# Reading the interface of a minibinder against the fluoride channel FluC

The starting design is a 64-residue minibinder that lays two helices against a mostly helical, hydrophobic surface of FluC, a fluoride-specific ion channel from Corynebacterium.

Target sequence: MVLVCVAGTGALGGALRYLLARFPGGLTGTWLANMGGSLAAGVAFGIDGIAHTALAAGFAGALSTLSTLVAEFGGLAKARRWWKLAGYTAATVLGGLVFAGLGLWLSQ

Starting binder: SPEDDISIVETMVSDLSSALDDIEAFLDKHIGSPKKVDEIMSILLQALYVLEDVLAEFEADAAN

The two are predicted to dock like this:
Amino acid sequence: MVLVCVAGTGALGGALRYLLARFPGGLTGTWLANMGGSLAAGVAFGIDGIAHTALAAGFAGALSTLSTLVAEFGGLAKARRWWKLAGYTAATVLGGLVFAGLGLWLSQ
Amino acid sequence: SPEDDISIVETMVSDLSSALDDIEAFLDKHIGSPKKVDEIMSILLQALYVLEDVLAEFEADAAN
Repeated sequence: MVLVCVAGTGALGGALRYLLARFPGGLTGTWLANMGGSLAAGVAFGIDGIAHTALAAGFAGALSTLSTLVAEFGGLAKARRWWKLAGYTAATVLGGLVFAGLGLWLSQ
Repeated sequence: SPEDDISIVETMVSDLSSALDDIEAFLDKHIGSPKKVDEIMSILLQALYVLEDVLAEFEADAAN
């Protein structure tokens, strides 16, 4: 049961990540996917059982795009766009904090 | 130069690591639940891990 729920929510999260990579795409699409994953993980903290595992491990994990972040951070660094790299890093960290915190607040 | 690029990324990694330590200290003080703090920090540490991977790529390129 847990494997089917995690696979199902993972497929949905992955589909959303793909759509965000296609439109709006780029740094914006990646940021939105990761913020959605952070929010989902925060909400999952207040949920028990299969729903917690499906949301946290399946959906949030599949929506988050660490490999895309490596490519985008690396691309900015190779292009020596240091200000944009620093700004995107800050947006990722601060956005993650805000959305994970919001998810925790909503789950209470 | 490759050495300068590595130095810049190393500085970003160091600065982010320090900022995350400060954020963790703030969360420990105000949330009071180590489990919730650890879970928030695991999300934020993803950005540090990504920068460390970029640094490793630059170091590998420089070694060749």

Binder helix 2 provides most of the interface, running from the target's Phe45 and Leu104, past its Phe73, to its Lys78. Helix 1 gathers its early side chains around target Trp82 and forms a salt bridge with target Arg80.

All structures and outcomes here are predictions, and real binding may differ. Each variant is built on, and compared with, the best design so far, called the incumbent.

## The patch around target Phe73

V50L lengthens binder Val50, which rests against target Leu69, Val70 and Phe73. The calculation strongly disfavors it and cannot place the binder reliably. Leucine branches farther from the backbone than valine does, so its shape may fit this patch poorly.

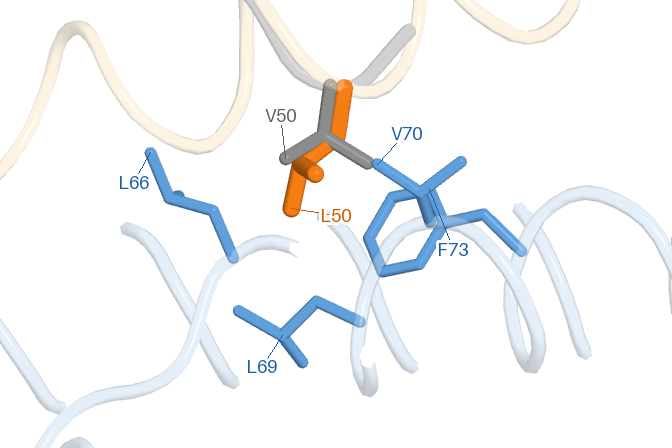
V50L beside target Leu66, Leu69, Val70 and Phe73, with the old side chain gray, the new one orange and target residues blue. Here and below, any dashes link polar atoms that lie close in one sampled model; the text counts only contacts that most of the models share.

I8L/L51T changes binder Ile8, which touches target Trp82, and binder Leu51, which touches target Phe73. Expected binding is about the same, and the incumbent stays. The binder shifts: its Leu8 meets target Trp83, while its Thr51 touches target Leu85 and hydrogen-bonds to Thr89. Helix 1 gains other contacts but loses the salt bridge and some packing, so the changes may cancel.

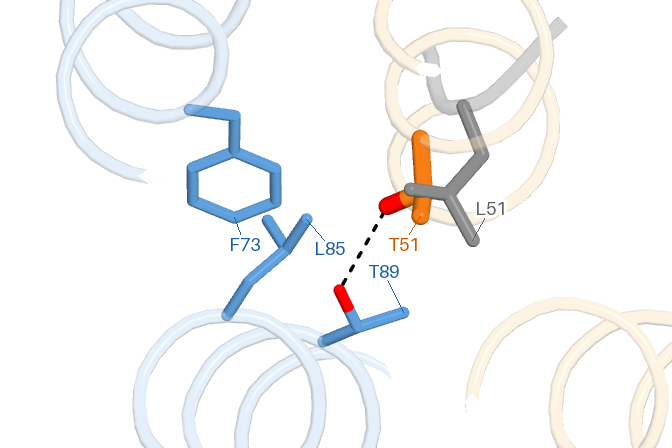
L51T with target Phe73, Leu85 and Thr89.

## Helix 1 opposite target Val93

L20V shortens binder Leu20, which only grazes target Val93. This variant is expected to be a much weaker binder, with no dependable placement. So slight a contact hardly explains that; perhaps leucine supports the binder's own fold, and valine is also a poorer helix former.

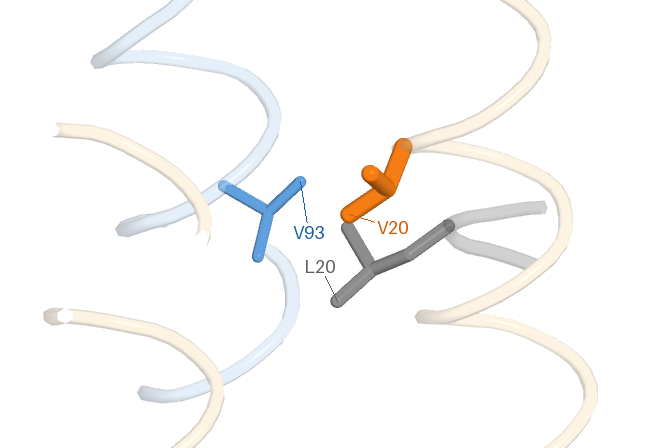
L20V with target Val93.

One turn earlier, L16P replaces binder Leu16, which lightly brushes target Thr89 and Val93. It is heavily disfavored by the calculation, and no convincing complex emerges. Proline lacks the backbone hydrogen used in helical hydrogen bonding and probably distorts helix 1 here.

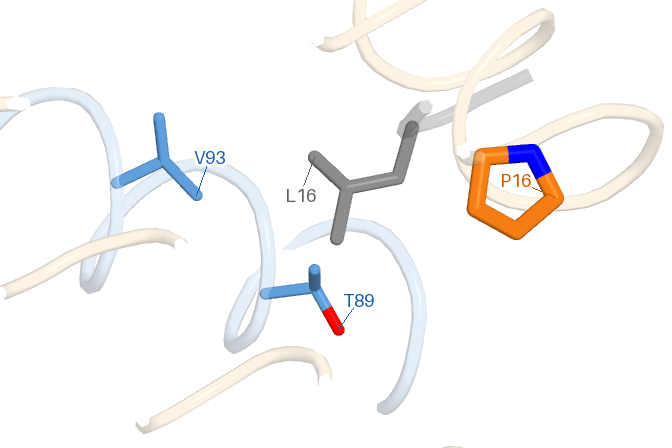
L16P laid onto the incumbent's pose, with target Thr89 and Val93.

M12I/L16I alters the same leucine along with binder Met12, which lies against target Trp82 and Leu85. Much weaker binding is expected, and the binder's position is uncertain. Two beta-branched residues may strain the helix, or methionine's flexible reach may be missed, but neither substitution is isolated.

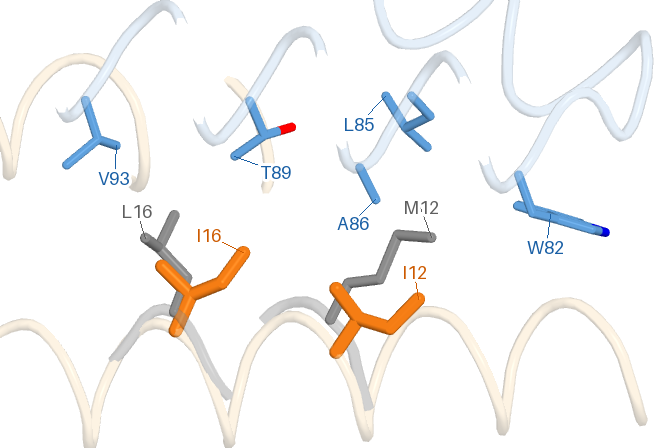
M12I/L16I laid onto the incumbent's pose, with target Trp82, Leu85, Ala86, Thr89 and Val93.

## The middle of helix 2

A47P/V50I replaces binder Ala47, barely within reach of target Phe73, Thr92 and Val93, and binder Val50, seated on target Leu69, Val70 and Phe73. The calculation strongly favors the pair, and this variant becomes the incumbent. Binder Pro47 presses against the residues that alanine only approached, and Ile50 keeps valine's partners, while some contacts elsewhere rearrange.

The proline ring plausibly fills a gap, and isoleucine adds bulk while keeping the beta branch that leucine lacks. The credit cannot be divided between them.

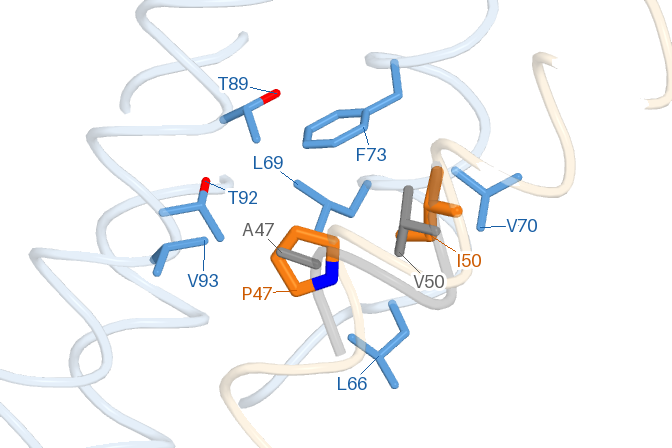
A47P/V50I with target Leu66, Leu69, Val70, Phe73, Thr89, Thr92 and Val93.

L51W enlarges binder Leu51, now touching target Phe73 and Leu85. The result is expected to be a far weaker binder. Tryptophan keeps both partners and hydrogen-bonds to target Thr89, but binder Pro47 loses contact with target Thr92. Since the smaller threonine is tolerated in I8L/L51T, crowding is a reasonable guess.

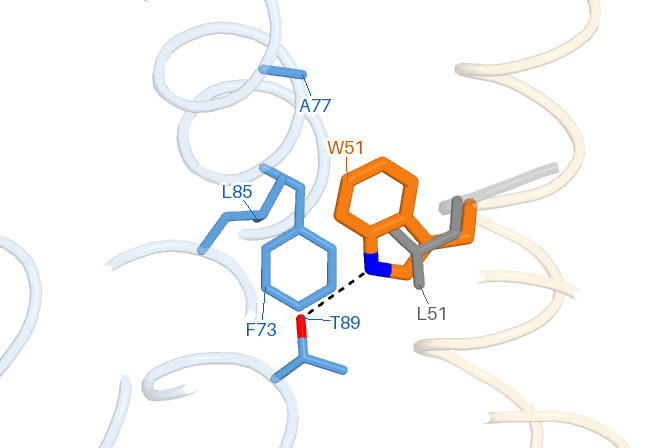
L51W with target Phe73, Ala77, Leu85 and Thr89.

## Helix 1 along target Trp82 and Thr89

V9L extends binder Val9, one of the side chains around target Trp82. It is favored by the calculation and joins A47P/V50I in the incumbent. Leucine touches the same tryptophan, so the contacts offer no clear explanation. A closer fit to the ring or leucine's greater helix propensity could be responsible.

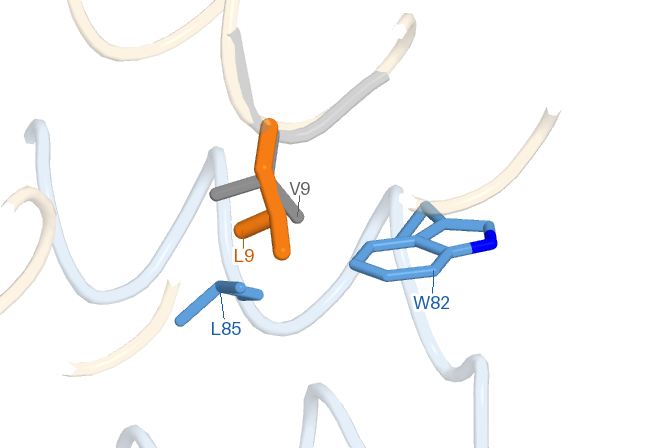
V9L with target Trp82 and Leu85.

L16Y puts an aromatic ring in place of binder Leu16, still only skimming target Thr89 and Val93. The calculation has no real preference, so leucine stays. Tyrosine lies against target Thr89 and Ala90 and hydrogen-bonds to the backbone of Ala86 and Ala90, while binder Lys36 loses its hydrogen bond to target Gln108. The cost of burying a hydroxyl may offset the gains.

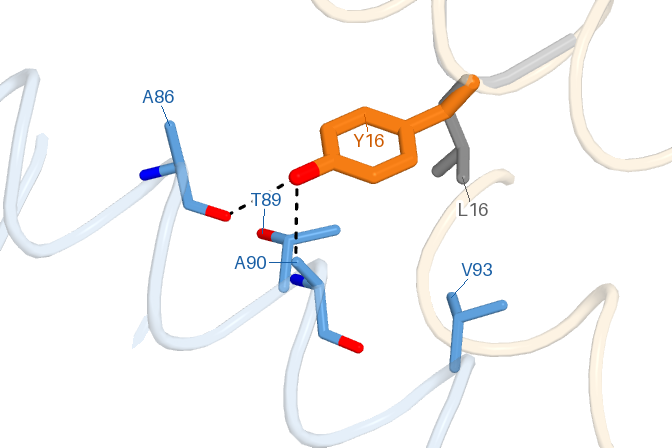
L16Y with target Ala86, Thr89, Ala90 and Val93.

## The first half of helix 2

I40Q/P47N introduces amides at binder Ile40, currently against target Phe45, and binder Pro47, against target Phe73, Thr92 and Val93. The pair is strongly disfavored by the calculation, leaving no trustworthy bound arrangement. Polar groups probably find few partners on these largely nonpolar patches, though either substitution could account for the loss.

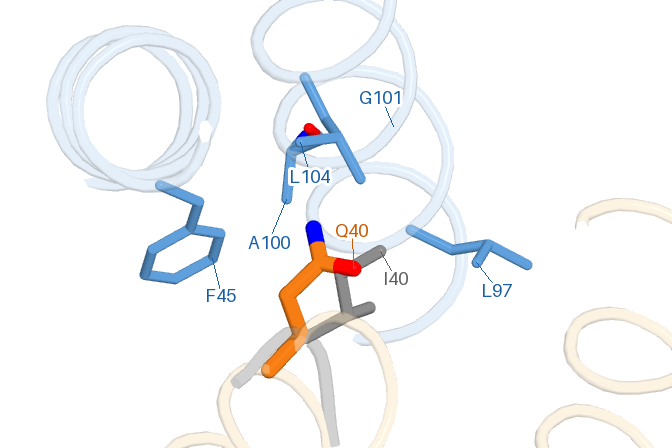
I40Q laid onto the incumbent's pose, with target Phe45, Leu97, Ala100, Gly101 and Leu104.

With L44K, a charge replaces binder Leu44, which covers target Gly96 and Leu97. Expected binding is far weaker. Lysine retains those neighbors, reaches target Ala100 and hydrogen-bonds to Ser38, but contacts elsewhere disappear, including that of binder Leu27 with target Leu97. The hydrogen bond probably cannot repay the cost of burying a charge.

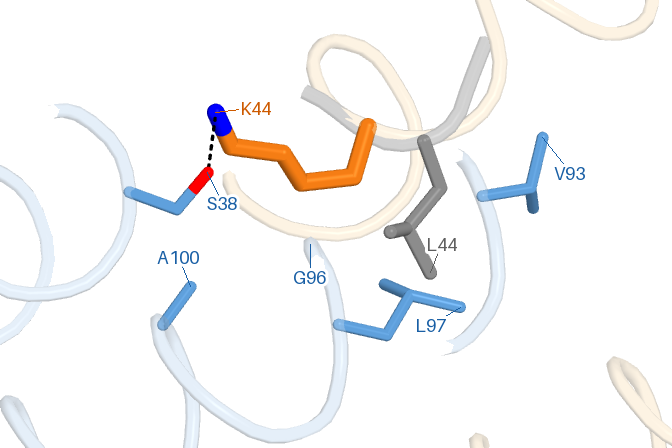
L44K with target Ser38, Val93, Gly96, Leu97 and Ala100.

## The edges: target Trp82, Phe45 and Leu66

I8F swaps binder Ile8, beside target Trp82, for an aromatic residue. The calculation disfavors it. Phenylalanine still touches the tryptophan, but binder Met12 no longer does, and some contacts at the far end also drop away. The larger ring may crowd its neighbors and nudge the binder.

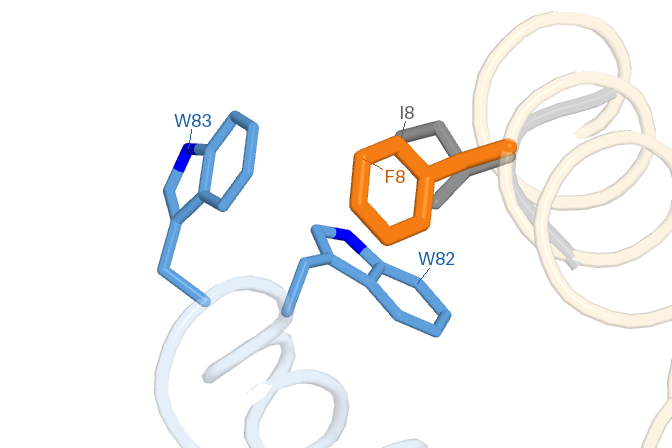
I8F with target Trp82 and Trp83.

E39F replaces binder Glu39, a charged residue lying on target Phe45. This variant is expected to be a stronger binder and becomes the incumbent. The ring settles among target Ala41, Gly42, Phe45, Ala100 and Leu104, with some gains and losses elsewhere. The small alanines and glycine likely leave a nonpolar hollow that suits phenylalanine better than a carboxylate.

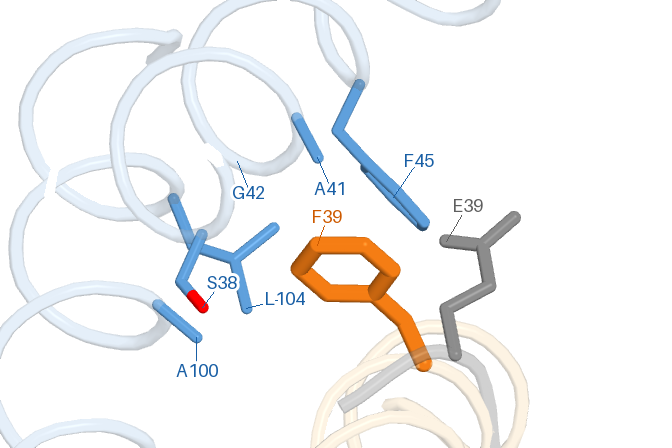
E39F with target Ser38, Ala41, Gly42, Phe45, Ala100 and Leu104.

D5F/I43P changes binder Asp5, which forms the salt bridge with target Arg80 and touches Trp82, and binder Ile43, which contacts target Ser38. The calculation strongly disfavors the variant and yields no credible docking. Removing the charge pair, disturbing helix 2 with another proline, or both could be the cause.

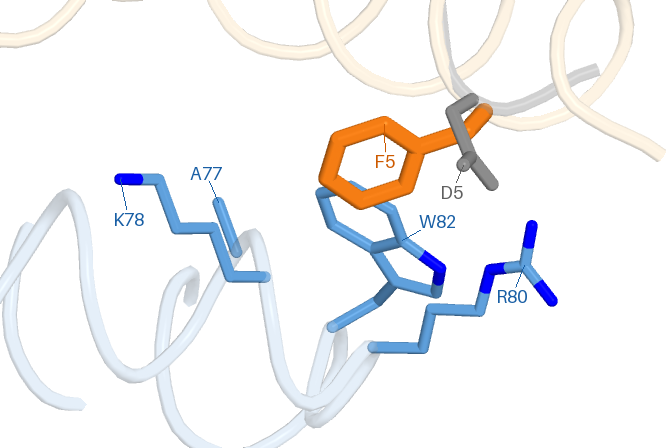
D5F laid onto the incumbent's pose, with target Ala77, Lys78, Arg80 and Trp82.

Q46M gives binder Gln46, which leans on target Leu66, a nonpolar replacement of similar length. Predicted binding is essentially unchanged, and glutamine is kept. Methionine touches the same leucine, suggesting that either side chain can supply this contact.

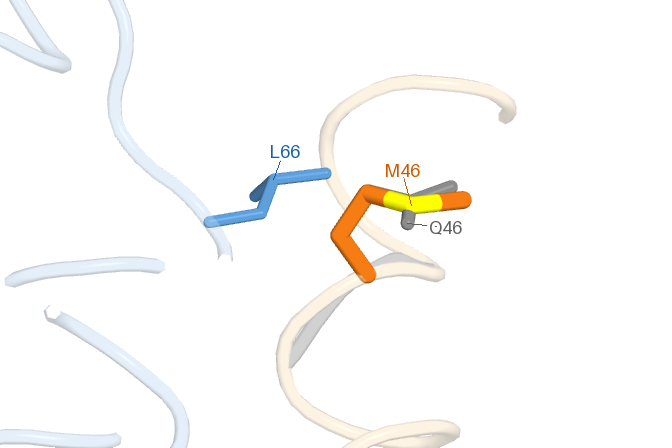
Q46M with target Leu66.

I8L, this time alone, reshapes binder Ile8 against target Trp82. The calculation neither favors nor disfavors it, so the incumbent stands. Leucine keeps the contact, while binder Met12 leaves the tryptophan and binder Phe58 reaches it. This position seems to accept either aliphatic shape more readily than a ring.

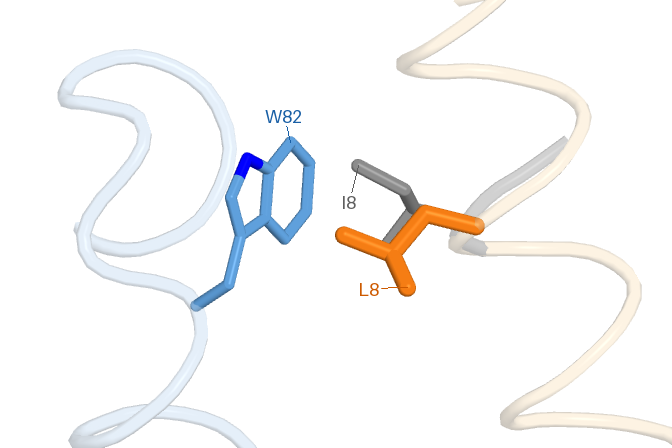
I8L with target Trp82.

## The whole interface

The best design carries V9L/E39F/A47P/V50I. It is expected to be a much stronger binder than the start, and its interface is predicted with confidence.

Final binder: SPEDDISILETMVSDLSSALDDIEAFLDKHIGSPKKVDFIMSILLQPLYILEDVLAEFEADAAN

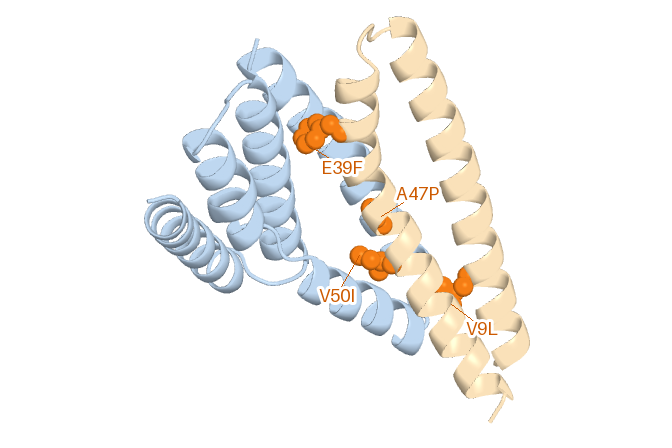
The final complex, with the target pale blue, the binder pale orange and the V9L/E39F/A47P/V50I side chains as orange spheres.

The predictions favor a closely fitted hydrophobic stripe on binder helix 2: an aromatic ring at 39 beside target Phe45, leucine at 44 over target Gly96 and Leu97, and compact proline at 47 with beta-branched isoleucine at 50, flanking target Phe73. On helix 1, they favor leucine at 9 and a medium aliphatic residue at 8 against target Trp82, plus leucine at 20. Binder Met12 and the Asp5 salt bridge are reasonable to keep, though neither is changed alone. Binder positions 16 and 46 allow some variety.

The calculations argue against a positive charge at binder position 44, leucine at 50, bulky rings at 8 or 51, paired amides at 40 and 47, and proline at 16 or possibly 43. Added hydrogen bonds bring no predicted gain in these variants, so on this surface the better prospect is a nonpolar side chain shaped to the available space.